Biochemist: The target is a flavin reductase family protein: MVDPAEFRRCLGRFATGVTVVTTRSQDGGVLHAMTVNTLTSVSLNPPLVLFCASNQTRTLEIILESRVYAVNILSEEQKDLSDRFAGFGADEEDRFGGIDYTLALDSRCPIFPGCLGSLDCRLVDAYPGGDHQILVAEVVALSSTEGRPLLFYSSTYPRLE

The starting design is a 63-residue minibinder: MTSREFALQQLAALREKFKDDPEAQELIRIVEKDPNFGNPMDEYILTEEGFEERLARFKARRR

Computed backbone of the complex, before any changes:
Amino acid sequence: MVDPAEFRRCLGRFATGVTVVTTRSQDGGVLHAMTVNTLTSVSLNPPLVLFCASNQTRTLEIILESRVYAVNILSEEQKDLSDRFAGFGADEEDRFGGIDYTLALDSRCPIFPGCLGSLDCRLVDAYPGGDHQILVAEVVALSSTEGRPLLFYSSTYPRLE
Amino acid sequence: MTSREFALQQLAALREKFKDDPEAQELIRIVEKDPNFGNPMDEYILTEEGFEERLARFKARRR
């Protein structure tokens, strides 16, 4: 049996970018988000991505109802957004308060200015993956710009040289 | 064990280590009630080093 701490340590050797996945309730009245690093490209035609969300999180619950999400690929200047939508932001009563964002054209999910890329997504299907759900979505619109990414490696945020 | 159960186990260790720090206890309650608790990206803040960094930020914001 694989030890959970060793599993996490080993996976930490795989450096990733960092994203904030945003969503909104079906009626648009509740905005939610979570910081994740599990974004993966799936297909070019149709254009599909996935990310993995821990079971029993509120963001997952809302995505399953609304069937939309947006992916915000963070720049190195945006560590504060990463913190905000992860455990460092847990004491924020209104996570979206004081944060600039626009709404994606199709999904109406929040998009943060300054991101290196944004993916406007419609959920295709969700698959069980142990204690997570795998959320496959079609990318219906996107944007990108050049810049230096926020990176995550072994639970730290290193900088590109 | 699930990612959430692992996170709760780590949080219990922090609760004991910082038992004499009321602000740390408050922060622990806040973290446990986070709607997205159990997210693997929170792994660092559940280590002793990460939690101390988070706690310092928390205390500074409350002054």

How does it sit?

Structural biologist: Every structure and outcome here is computed, not measured. A binder loop carrying Asn36 and Met41 lies along the target strand around Met34. The binder's N-terminal end meets target Asp131 and Arg8, while its second and fourth helices approach the target loop containing Phe88 and Asp91. We compare each mutant with the baseline, the best design so far.

Biochemist: Changing binder glutamate 43 to tyrosine would impair recognition of the target. True?

Structural biologist: Not true; predicted recognition stays steady. Glu43, in the third helix, rests against target Arg8 and forms a salt bridge with it. Tyrosine keeps the contact without the bridge, suggesting that the charge pairing is dispensable. The baseline stands.

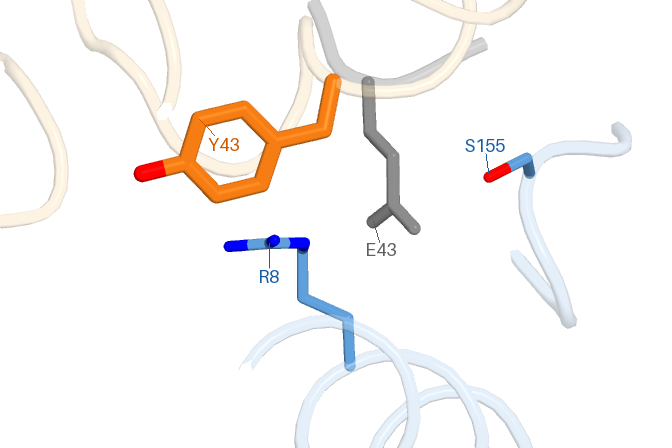
Glutamate 43 to tyrosine near target Arg8 and Ser155, with the old side chain gray, the new one orange and target residues blue. Each close-up shows one of several predicted models, with close polar atoms joined by dashes; the description keeps to bonds found in a majority of the models.

Biochemist: Would glycine 50 to serine be an affinity-maturing change?

Structural biologist: No, it erodes predicted affinity. Gly50, in the fourth helix, only grazes target Phe88, yet the mutant cannot be placed reliably. There may be little room for a side chain, though that faint contact doesn't establish a cause.

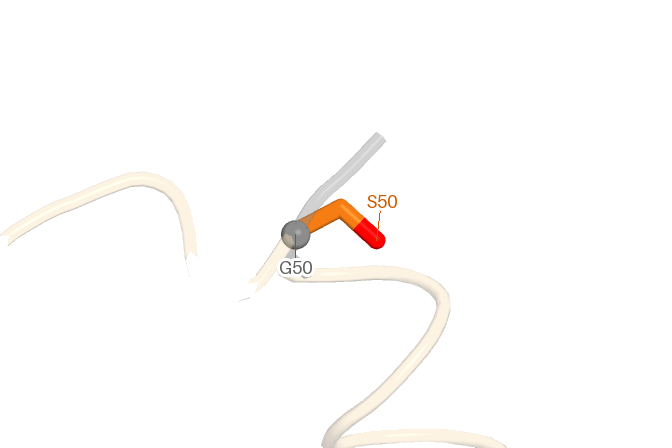
Glycine 50 to serine, laid onto the earlier design's pose.

Biochemist: Is the asparagine 36 to histidine mutant worth pursuing for binding?

Structural biologist: No, it is predicted to bind worse. Asn36 hydrogen-bonds to the target backbone at Ala33, Arg58 and Thr59, and to the Thr59 side chain, while lying against Met34 and Thr57. Histidine leaves the pose uncertain, perhaps because its ring cannot fit that close network.

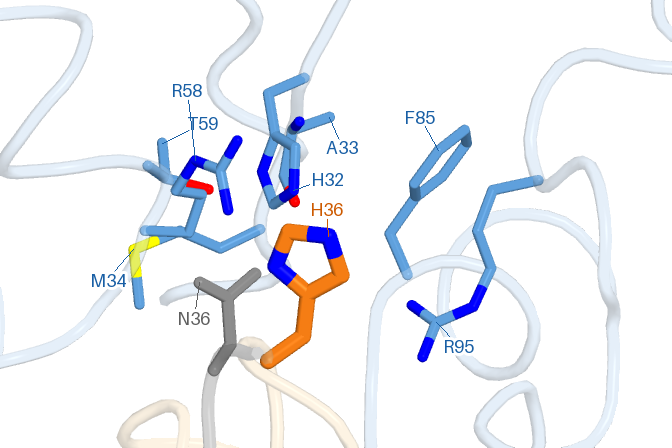
Asparagine 36 to histidine, laid onto the earlier pose near target Ala33, Arg58 and Thr59.

Biochemist: If the aspartate 42 to glutamate mutant were built, would it beat the baseline at binding?

Structural biologist: Probably not; they're predicted to be even. Either acid at this third-helix position only brushes target Ala86 and Gly87, so the extra length seems to reach nothing useful.

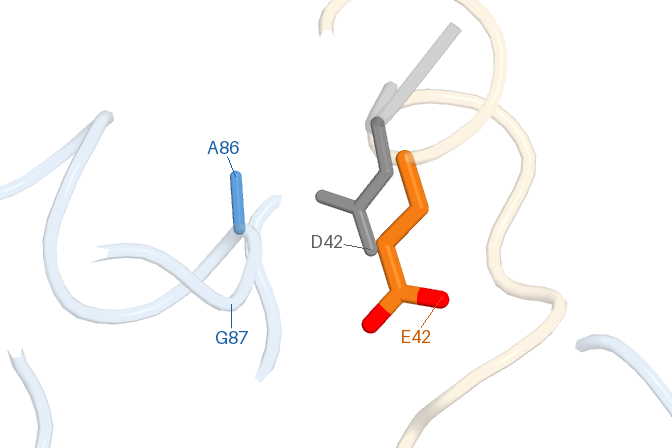
Aspartate 42 to glutamate beside target Ala86 and Gly87.

Biochemist: Characterise the effect of threonine 2 to lysine on binding.

Structural biologist: Unfavourable: modelled binding suffers. Thr2, just before the first helix, rests on target Asp131. Lysine might seem a natural partner for that acid, but the mutant has no dependable placement. A compact side chain may suit this spot better.

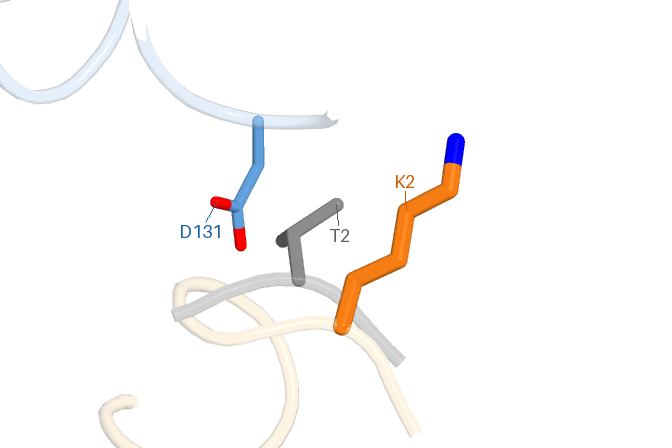
Threonine 2 to lysine, laid onto the earlier pose beside target Asp131.

Biochemist: Changing arginine 57 to tryptophan would impair recognition. True?

Structural biologist: True, recognition is predicted to be impaired. Arg57, in the fourth helix, forms a salt bridge with target Asp83. Tryptophan is bulky and uncharged, which may explain why no convincing complex emerges.

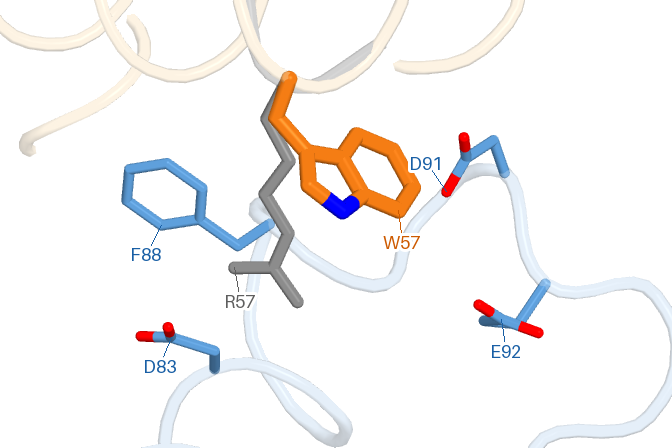
Arginine 57 to tryptophan, laid onto the earlier pose near target Asp83, Phe88 and Asp91.

Biochemist: Would valine 31 to lysine count as affinity maturation?

Structural biologist: Yes, predicted affinity improves greatly. Val31, in the second helix, scarcely reaches target Ala90. Lysine lies along target Gly87 and Phe88 and hydrogen-bonds to the Ala86 backbone, so its long hydrocarbon stem and terminal amine appear well matched to this loop.

Elsewhere, binder Ile30 gains contact with target Phe88, and binder Tyr44 meets target Gly12 and bonds to the Arg8 backbone. Binder Asp34 loses its salt bridge to target Arg95. This mutant becomes the baseline.

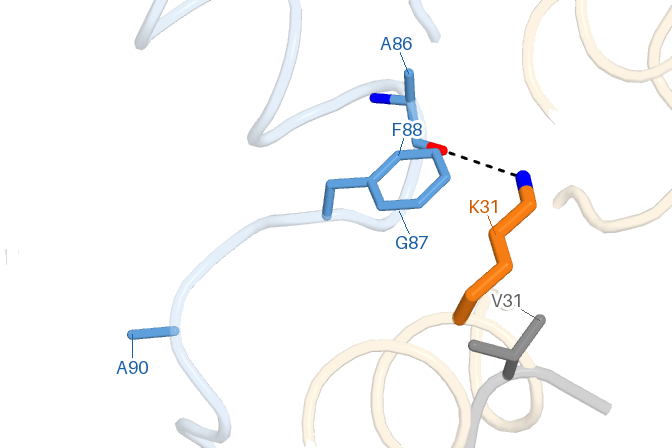
Valine 31 to lysine beside target Ala86, Gly87, Phe88 and Ala90.

Biochemist: Is glutamate 43 to proline worth pursuing?

Structural biologist: Yes, it is expected to bind better. In this baseline Glu43 leans on target Arg8 without a salt bridge, and proline hardly touches it. Binder Thr47 now contacts that arginine, while binder Tyr44 gains target Leu11 but gives up Ser154 and the Arg8 backbone bond. Proline's rigidity may help by positioning its neighbours. Pro43 joins Lys31 in the baseline.

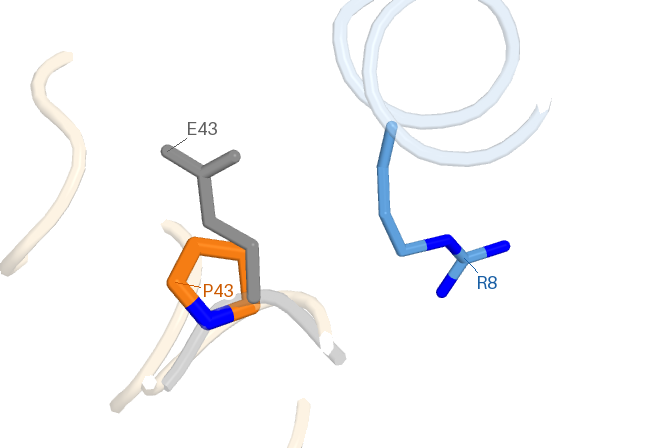
Glutamate 43 to proline beside target Arg8.

Biochemist: Assuming arginine 54 to glutamate were built, would it beat that baseline?

Structural biologist: Probably not; it is predicted to fall far short. From the fourth helix, Arg54 pairs with target Asp83, lies against Phe88 and Tyr157, and hydrogen-bonds to Tyr157 and the Ser155 backbone. The mutant finds no reliable pose, plausibly because glutamate loses those bonds and repels Asp83.

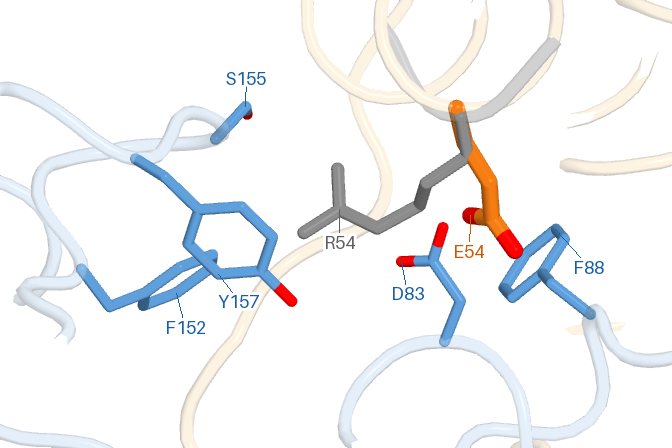
Arginine 54 to glutamate, laid onto the earlier pose near target Asp83, Phe88, Ser155 and Tyr157.

Biochemist: How would you characterise asparagine 36 to aspartate?

Structural biologist: Neutral: computed binding is essentially unaltered. Aspartate keeps the hydrogen bonds to target Arg58 and Thr59 and trades the Ala33 backbone bond for one to His32. Binder Pro35 loses contact with target Arg95. Similar size and polarity probably preserve the fit. The baseline keeps Asn36.

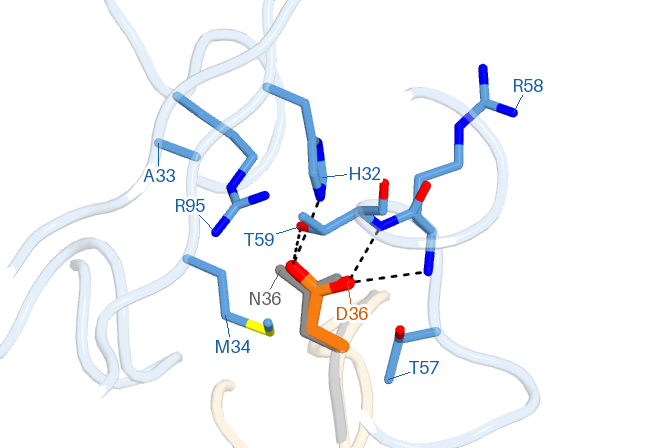
Asparagine 36 to aspartate among target His32, Ala33, Arg58 and Thr59.

Biochemist: Changing methionine 41 to serine would impair recognition. True?

Structural biologist: True, according to the prediction. Met41 reaches from the binder loop to target Thr35, Val36, Asn37 and Phe152, whereas serine only skims Thr35 and Asn37. Binder Lys33 also loses its salt bridge to target Asp91. New contacts, from binder Asn39 to the target Ser54 backbone and binder Pro43 to target Arg8, apparently cannot compensate.

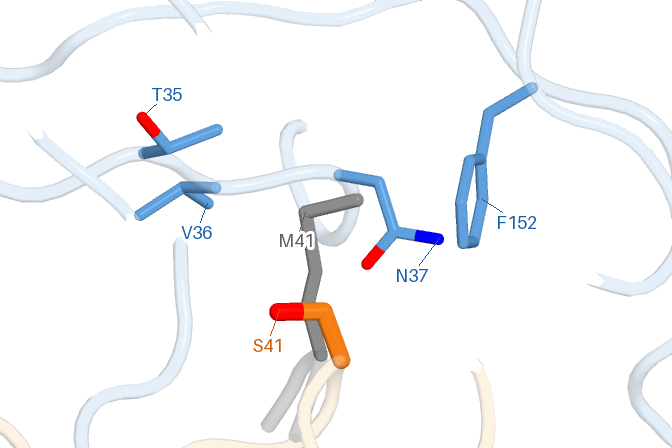
Methionine 41 to serine near target Thr35, Val36, Asn37 and Phe152.

Biochemist: Would proline 40 to serine be considered affinity-maturing?

Structural biologist: Yes, it raises predicted affinity. Pro40 touches target Thr38, Ala53 and His132. Serine retains only His132, and binder Ile30 loses target Phe88, so the contacts don't explain the gain. A more flexible binder loop is one possibility. Ser40 is carried into the baseline.

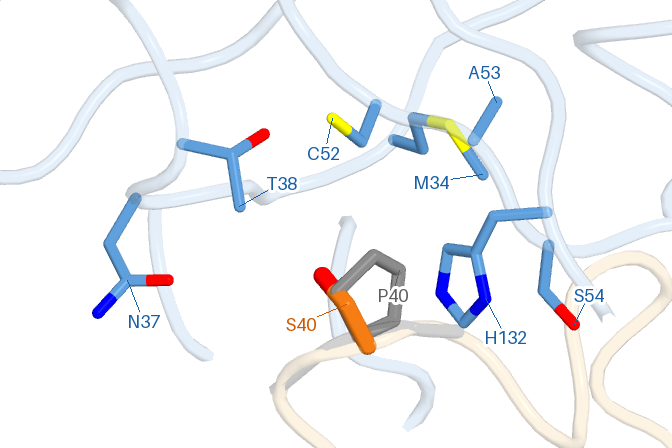
Proline 40 to serine near target Thr38, Ala53 and His132.

Biochemist: Is the lysine 33 to arginine mutant worth pursuing?

Structural biologist: Not for binding; the prediction is about the same. Both side chains form a salt bridge from the second helix to target Asp91, so either positive group seems to serve. Lys33 stays.

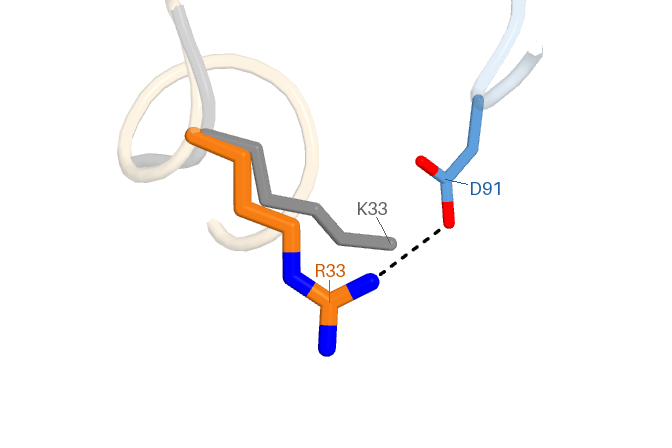
Lysine 33 to arginine beside target Asp91.

Biochemist: If phenylalanine 51 to alanine were built, would it outdo the baseline?

Structural biologist: Probably not; its modelled binding falls far short. Phe51, in the fourth helix, sits against target Phe88. With alanine the binder has no trustworthy placement, suggesting that the ring matters for this aromatic contact, for the binder's own fold, or both.

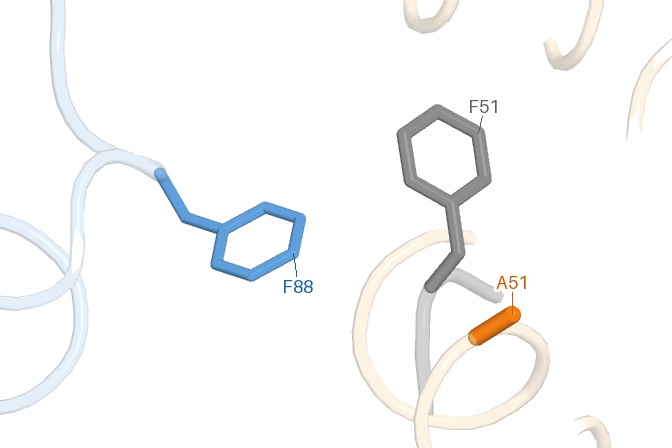
Phenylalanine 51 to alanine beside target Phe88.

Biochemist: Characterise the effect of threonine 47 to valine.

Structural biologist: Very unfavourable: predicted binding suffers badly. Thr47, in the loop before the fourth helix, touches target Arg8 and hydrogen-bonds to Ser155. Valine is similar in size but lacks the hydroxyl, and it holds no consistent target contact.

The pose shifts. Binder Asn36 and Asn39 gain hydrogen bonds to the target's Phe85 backbone and Ser54, respectively. Binder Thr2 loses target Asp131, binder Ile30 loses target Ala90, and binder Lys31 loses its bond to target Ala86. The hydroxyl probably helps hold the whole binder in register.

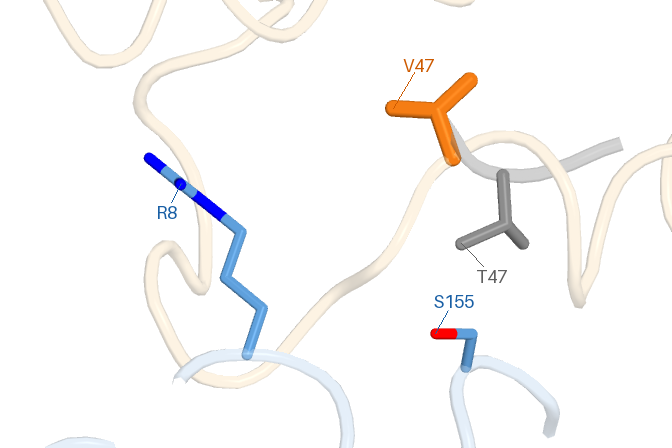
Threonine 47 to valine near target Arg8 and Ser155.

Biochemist: With Ser40 now in the binder, methionine 41 to serine would impair recognition. True?

Structural biologist: True, and here the predicted loss is large. Met41 still nestles against target Thr35, Val36, Asn37 and Phe152 in the baseline, but the mutant's pose is uncertain. A loop without its proline may depend more heavily on the methionine as an anchor.

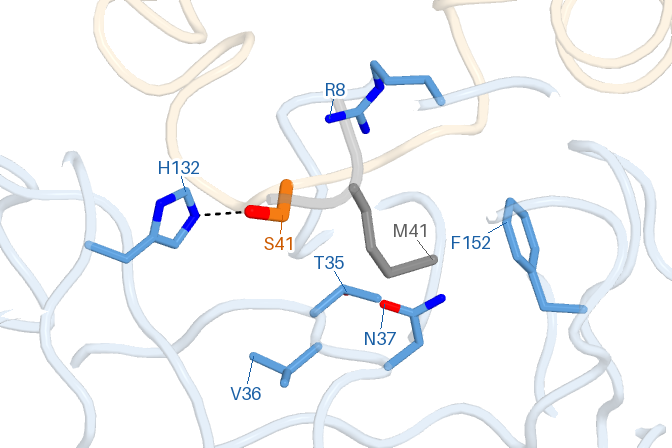
Methionine 41 to serine near target Thr35, Val36, Asn37, His132 and Phe152.

Biochemist: Would asparagine 36 to methionine mature affinity?

Structural biologist: No, it sharply erodes predicted affinity. Methionine cannot reproduce asparagine's hydrogen bonds to target Ala33, Arg58 and Thr59, and no credible pose results. Together with histidine and aspartate, this points to a site that needs a short, polar side chain.

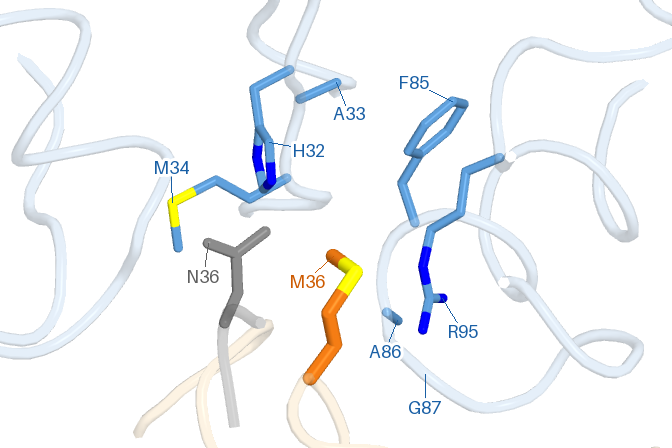
Asparagine 36 to methionine near target His32, Ala33, Met34 and Phe85.

Biochemist: Which design comes out best overall?

Structural biologist: The one combining valine 31 to lysine, proline 40 to serine and glutamate 43 to proline. It is predicted to bind far better than the start, with a confidently modelled interface.

Its sequence is: MTSREFALQQLAALREKFKDDPEAQELIRIKEKDPNFGNSMDPYILTEEGFEERLARFKARRR

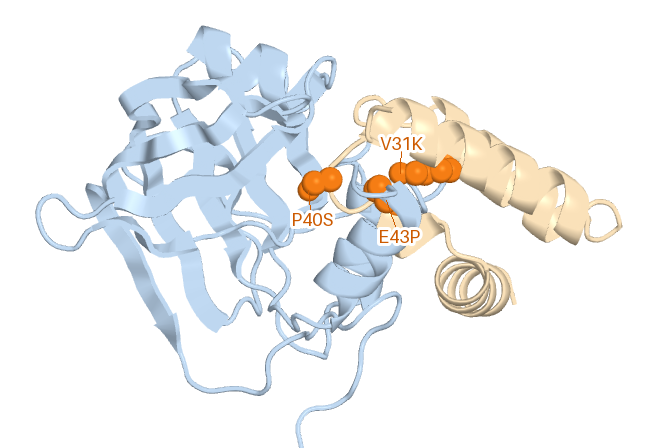
The final complex, with the target pale blue, the binder pale orange and side chains that differ from the start as orange spheres.

Biochemist: So what does this target want from a binder?

Structural biologist: Along the target strand around Met34, the predictions favor a binder loop with a short hydrogen-bonding residue at 36, asparagine or aspartate, and a long hydrophobic one at 41, such as methionine. Around target Phe88, they favor lysine's reach at binder position 31 and an aromatic ring at 51. Positive binder residues face the target's acids: Arg54 and Arg57 at Asp83, and lysine or arginine 33 at Asp91. Binder position 47 appears to need a hydroxyl for target Ser155. The binder's Ser40 and Pro43 also help, perhaps through backbone shape.

The predictions argue against enlarging binder residue 36, trimming 41 or 51, removing the hydroxyl at 47, or giving up the positive charges at 54 and 57. They also disfavor lysine at 2 and serine at 50, so neither a nearby opposite charge nor a lightly contacted position guarantees a safe mutation.